Researcher: The starting design is a nanobody against an anti-sigma factor antagonist from Streptomyces.

Target: MDRGTVGSASRGRLHVEIRHHGASAVVTVSGELDHHTADLLRESLEGCVDDGYARLVVDCSPLEFMDSTGLNVLLGARLKAEAAGGGVHLAGMQPVVARVFEITGAEAVFTVHDSVDAALAG

Nanobody: QVQLVESGGALVQPGGSLRLSCAASGFTGRIVEMRWYRQAPGKEREWVAGIFLPIDLTSYEDSVEGRFTISRDDARNTVYLQMNSLKPEDTAVYYCAATEVRGGKLLSDYWGQGTQVTVSS

This is the structural model for those sequences.
Amino acid sequence: MDRGTVGSASRGRLHVEIRHHGASAVVTVSGELDHHTADLLRESLEGCVDDGYARLVVDCSPLEFMDSTGLNVLLGARLKAEAAGGGVHLAGMQPVVARVFEITGAEAVFTVHDSVDAALAG
Amino acid sequence: QVQLVESGGALVQPGGSLRLSCAASGFTGRIVEMRWYRQAPGKEREWVAGIFLPIDLTSYEDSVEGRFTISRDDARNTVYLQMNSLKPEDTAVYYCAATEVRGGKLLSDYWGQGTQVTVSS
């Protein structure tokens, strides 16, 4: 599977774009992440790790909605990335999405950034 | 002050089983995640298994999946690692780690002192 500087896919109201930046994969998640759409993101993130990009930056800035199924996908990807020597960085969360992380305490188990640029610098 | 106490490490023969425990005490917030790591002599510490407690999500490193099972006993504030079909490469000091939050914000991460598992004939 070609993972050059741009890859993209959609399922329902979810759109996922992938690009590479050094040893990191930047995964931009747009629209709605729920039980109908979550498999697309799970497959995309796992594919990045399988391709050797264990440092994942998930750009949540265009993500408008997320439920607990979406959180499950992000938590699973984090553990897979950490097992490969990397981790998951979250960037640009909108308030409605950030609330899901706050209510569950999940923000504490990710590295969270205001922007993708901040995530890539660190 | 949160304390994590691991126990259950022992010397076992290949193919044997052990159950490790990690008991947490002294927390003032909510423990949201507990994880097991291991470190063999001369190697870096590596993640083994974890549980994210609010949604009961368990995950395992590939080489232990199907052999190790993480479980919880909330009444005792304890997490277990059941290790079956043990192999010599599972020999390591096993560490428990936990993440404590209050109001959704990180209070701290904590580590136990470790328990030795040795798989040898």

How does it sit?

Modeller: Against a mostly helical surface. Numbering sequentially along each chain, the binder's CDR2 lays F52, P54, I55 and L57 across target N72, L75, T104, A106 and V109. Binder W47 meets target L79, and binder T99 meets target V109. Binder E33 and K105 form salt bridges with target R78 and E107, respectively. All structures and binding effects here are computed predictions, not laboratory measurements.

Researcher: If R30F were made in CDR1, would you call the mutant a stronger or weaker binder?

Modeller: Weaker, by prediction. The arginine hydrogen-bonds to the backbone of target I103, which a phenylalanine side chain cannot do. That loss may be why the mutant has no reliable pose.

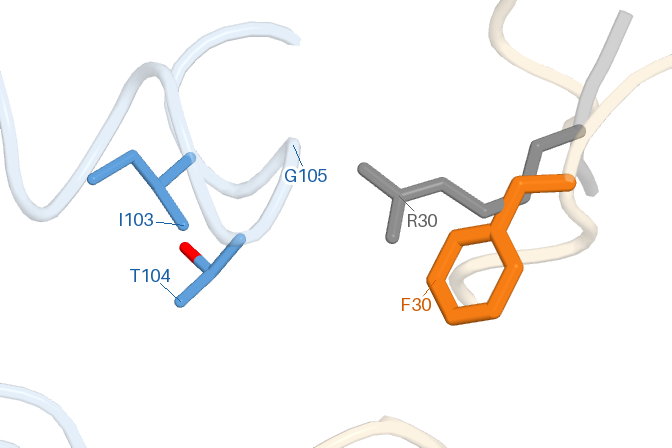
R30F near target I103, T104 and G105, with the old side chain gray, the new one orange and target residues blue. Throughout, dashed lines are the polar contacts of just the one model drawn; the description keeps to bonds found in a majority of the models.

Researcher: Would R35Y, also in CDR1, strengthen the grip?

Modeller: No, the predicted grip weakens. Binder R35 lies near target R78, so tyrosine removes a pairing of like charges, yet the mutant cannot be placed with confidence. The contacts don't explain this.

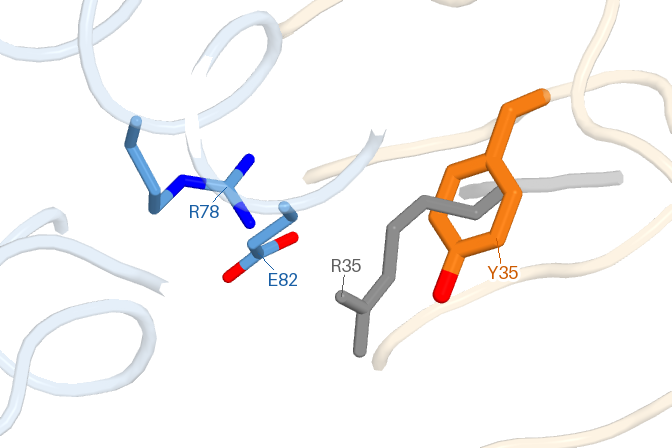
R35Y beside target R78 and E82.

Researcher: I only have budget for mutants that improve binding. Does E33D qualify?

Modeller: It doesn't; predicted binding goes down. This CDR1 glutamate pairs with target R78. Aspartate keeps the charge but is one carbon shorter, and the pose becomes uncertain, suggesting that reach matters.

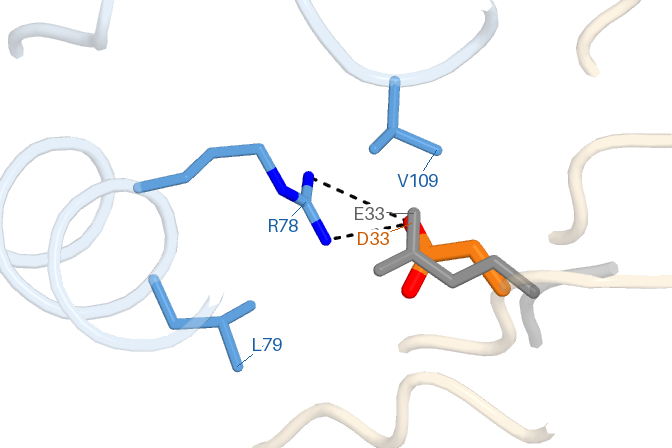
E33D with target R78, L79 and V109.

Researcher: Is E33L expected to keep, gain or lose binding?

Modeller: It is expected to lose binding. Leucine cannot form the salt bridge to target R78, and no dependable pose emerges. The position seems to need both charge and length.

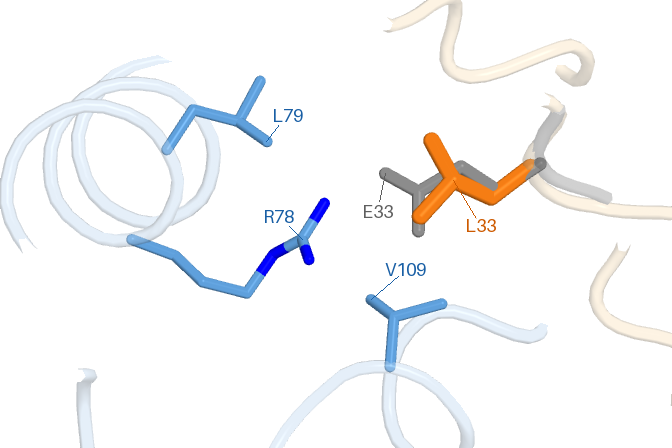
E33L laid onto the earlier design's pose, near target R78, L79 and V109.

Researcher: Would V32T make a stronger or weaker binder?

Modeller: Neither; the prediction is comparable to before. In CDR1, valine only grazes target T104, G105 and V109. Threonine adds a hydrogen bond to the T104 backbone, perhaps offset by the cost of taking its hydroxyl out of water. The starting design remains the baseline.

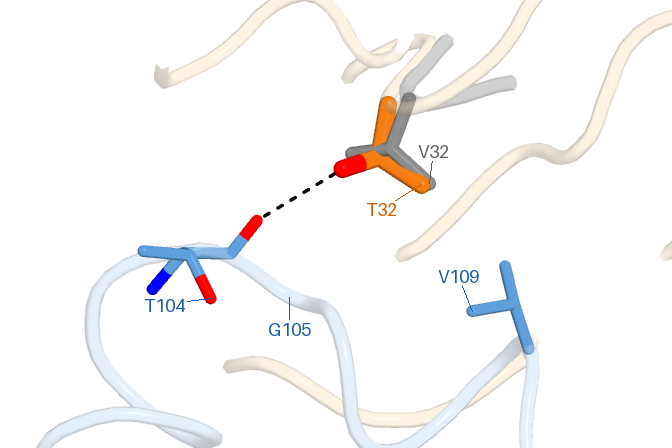
V32T beside target T104, G105 and V109.

Researcher: Would F52V tighten the hold on the target?

Modeller: No, the modelled hold weakens. The CDR2 ring rests on a hydrophobic patch formed by target L75, A106 and V109. Valine is probably too small to span it, and the mutant lacks a convincing pose.

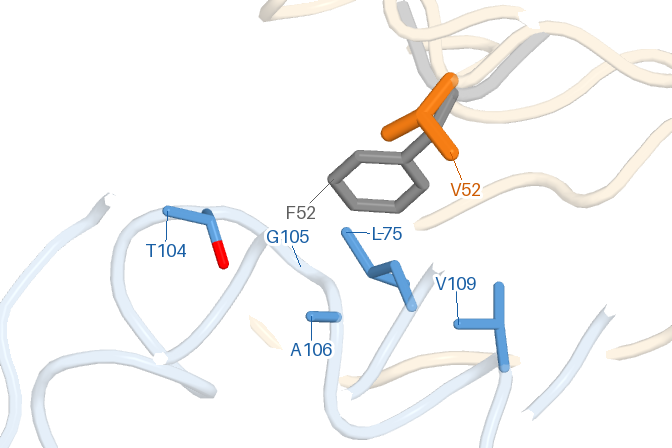
F52V laid onto the earlier design's pose, near target L75, A106 and V109.

Researcher: Does L57H earn a place in my budget?

Modeller: It doesn't; computed binding falls. This CDR2 leucine lies against target N72 and L75, whereas histidine leaves the placement uncertain. Its polar ring may be a poor match for that spot.

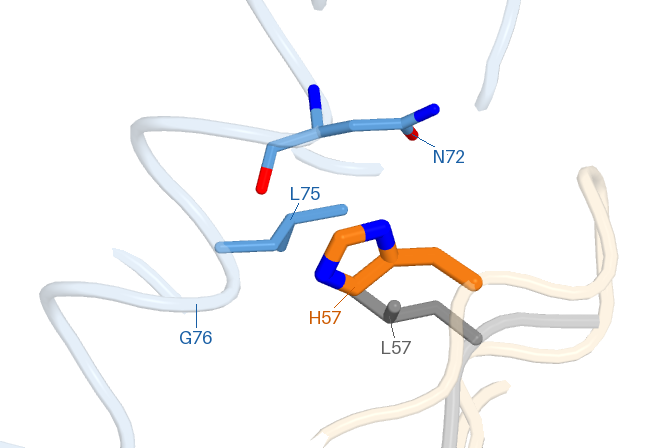
L57H with target N72, L75 and G76.

Researcher: Should I expect L57F to keep, gain or lose binding?

Modeller: Expect a large gain. Phenylalanine retains the contacts with target N72 and L75 and reaches G76, where the absence of a side chain may leave room for a flat ring. Binder D62, in the framework, also gains a salt bridge with target K80, which could contribute. L57F joins the baseline.

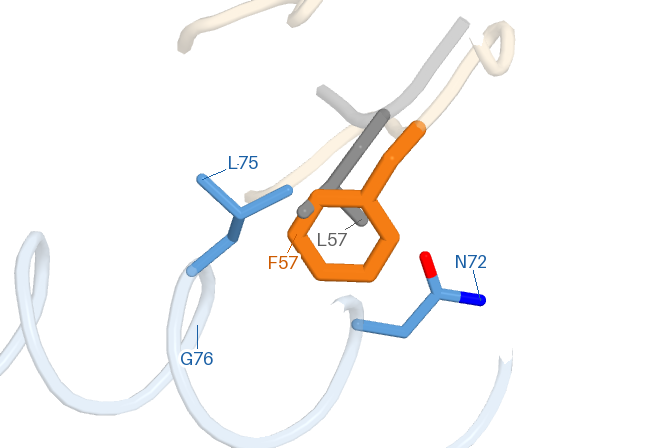
L57F with target N72, L75 and G76.

Researcher: With V32I added, is the binder stronger or weaker?

Modeller: Stronger, as modelled. Valine's glancing contacts give way to packing against target V109. Isoleucine's extra carbon plausibly closes a gap that valine and threonine leave open. V32I is carried forward.

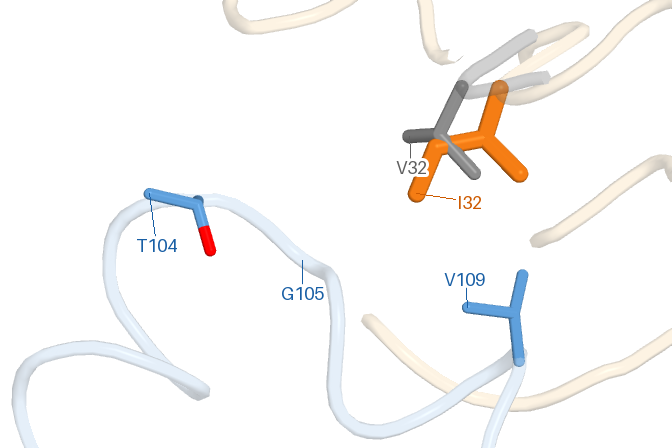
V32I beside target T104, G105 and V109.

Researcher: Would K105G, in the binder's CDR3, strengthen its grip?

Modeller: No, the predicted grip is far weaker. In this baseline the lysine no longer has a steady target contact, and glycine has none either. Elsewhere, binder P54 loses target T104 and binder I55 loses target L71, although binder L107 picks up target A108. Glycine's flexibility may alter the loop and shift how CDR2 sits.

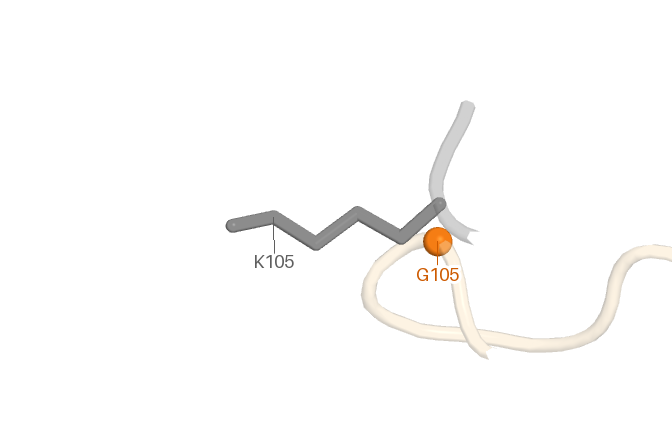
K105G in the binder, with no target residue close enough to draw.

Researcher: Does F52N qualify as an improvement?

Modeller: It doesn't; predicted binding drops sharply. A small polar amide replaces the ring covering target L75, A106 and V109, and no trustworthy pose results. As with valine, lost hydrophobic coverage is the likely cause.

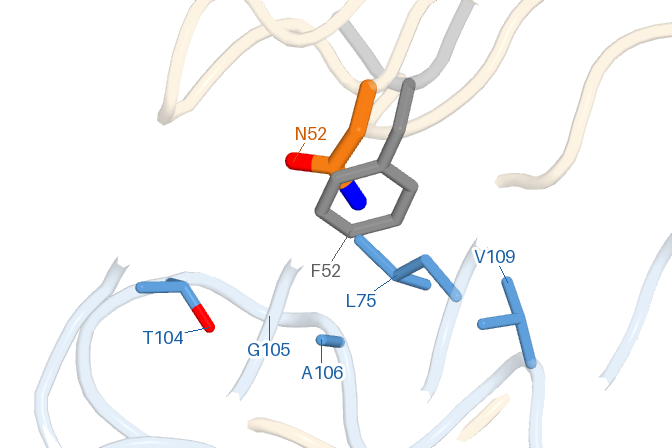
F52N near target L75, A106 and V109.

Researcher: Is the binder's L106K mutant likely to keep, gain or lose binding?

Modeller: It is predicted to gain. Leucine and lysine at this CDR3 position both merely brush target A108, so the contacts offer no explanation. Lysine may simply suit a position at the interface's edge. L106K enters the baseline alongside V32I and L57F.

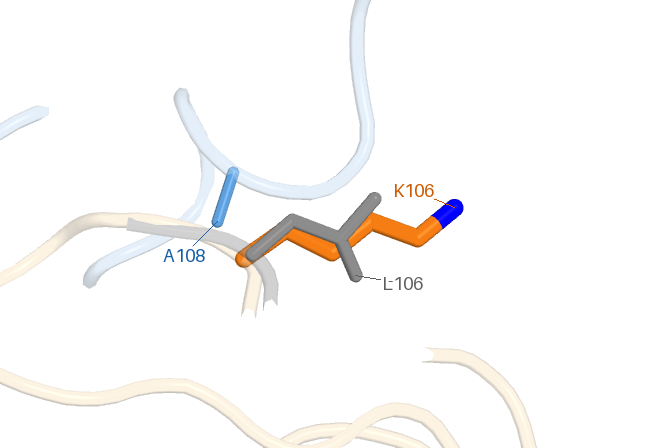
L106K beside target A108.

Researcher: Would you call F52S stronger or weaker?

Modeller: Far weaker, by prediction, with no settled pose. Serine is small and polar, and presumably leaves target L75, A106 and V109 without the cover that phenylalanine provides.

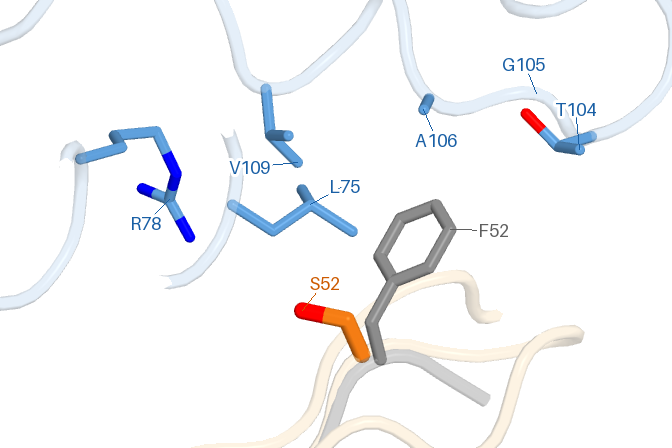
F52S near target L75, R78, A106 and V109.

Researcher: Would T99N improve the grip?

Modeller: No, the computed grip weakens. This CDR3 threonine lightly touches target V109, while asparagine makes no lasting contact. Threonine's branched shape might also support the loop.

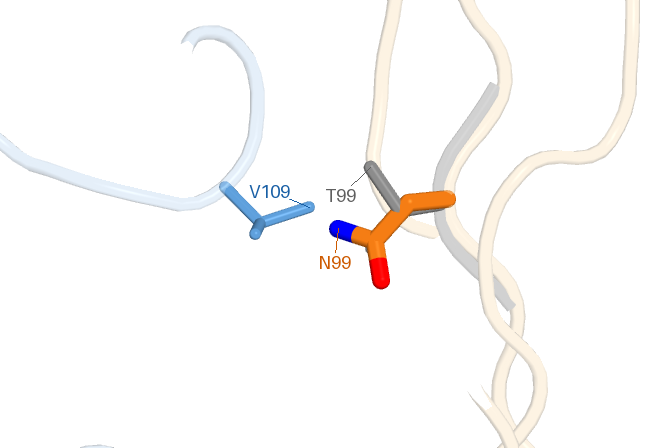
T99N beside target V109.

Researcher: Does the reversion F57L qualify for my budget?

Modeller: It doesn't; modelled binding falls steeply. Leucine still meets target N72 and L75 but gives up G76, mirroring the earlier comparison of these side chains.

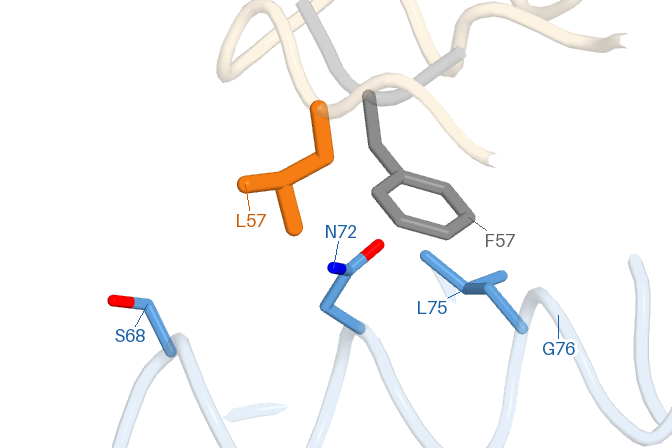
F57L with target S68, N72, L75 and G76.

Researcher: Would F57M keep, gain or lose binding?

Modeller: It is expected to lose binding. Methionine also keeps target N72 and L75 and misses G76, apparently offering nothing to compensate.

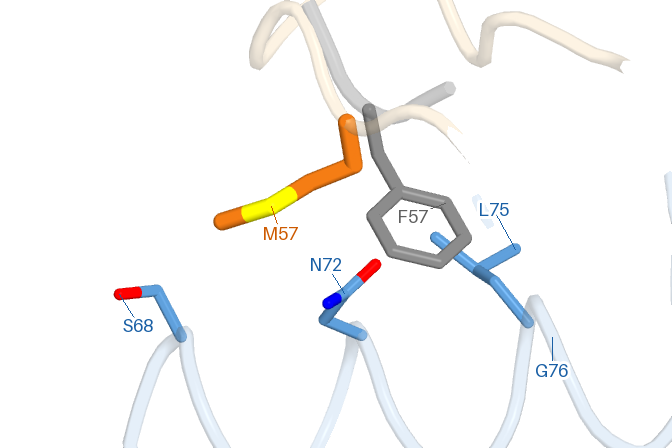
F57M with target S68, N72, L75 and G76.

Researcher: If F57T were made, would the binder be stronger or weaker?

Modeller: Stronger, the prediction says. Threonine gives up target G76 too, but stays against N72 and L75 and adds a hydrogen bond to N72. A well-placed hydroxyl seems to more than repay the lost ring contact. F57T is kept.

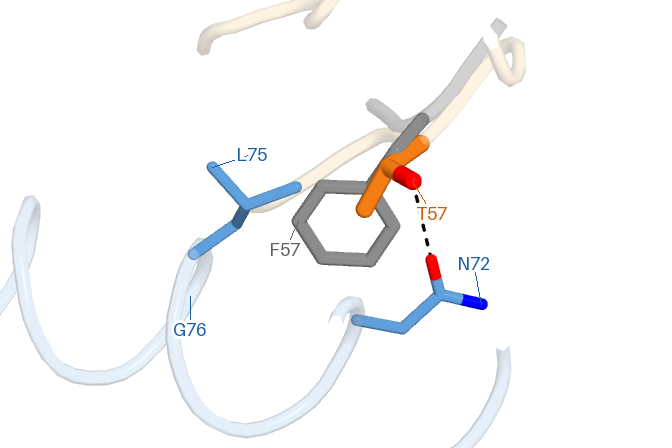
F57T with target N72, L75 and G76.

Researcher: Which design is best overall?

Modeller: The one carrying V32I, L57T and L106K relative to the start. It is predicted to bind far better, with a confidently modelled interface.

Its sequence: QVQLVESGGALVQPGGSLRLSCAASGFTGRIIEMRWYRQAPGKEREWVAGIFLPIDTTSYEDSVEGRFTISRDDARNTVYLQMNSLKPEDTAVYYCAATEVRGGKKLSDYWGQGTQVTVSS

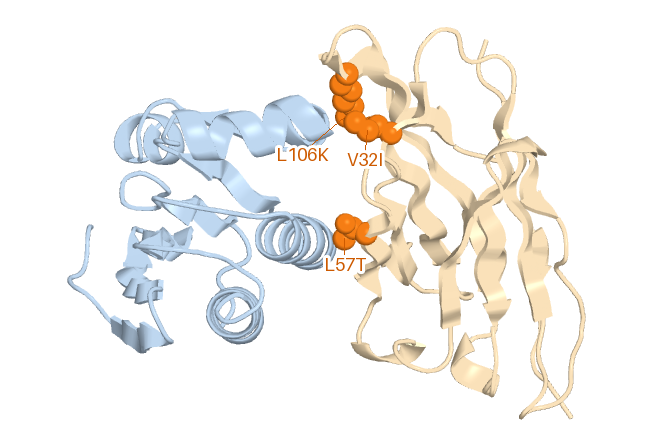
The final complex, with the target pale blue, the binder pale orange and the side chains changed by V32I, L57T and L106K as orange spheres.

Researcher: So what does this target want from a binder?

Modeller: The predictions favor a hydrophobic center flanked by salt bridges. Binder F52 covers target L75, T104, A106 and V109, with binder P54 on target T104 and binder I55 on target L71. Binder R35 and W47 both rest against target L79. Binder E33 and D62 supply negative charges for target R78 and K80, respectively.

At binder position 57, threonine's hydrogen bond to target N72 is favored most, followed by phenylalanine's broader contact; leucine, methionine and histidine do less well. Binder position 32 prefers isoleucine, which in the final design lies against target G105, and binder position 106 prefers lysine to leucine.

On the binder, the predictions argue against shrinking F52, shortening or neutralizing E33, and putting the aromatics tried in place of R30 or R35. They also favor keeping T99 and K105, so a residue with little direct contact is not necessarily free to change.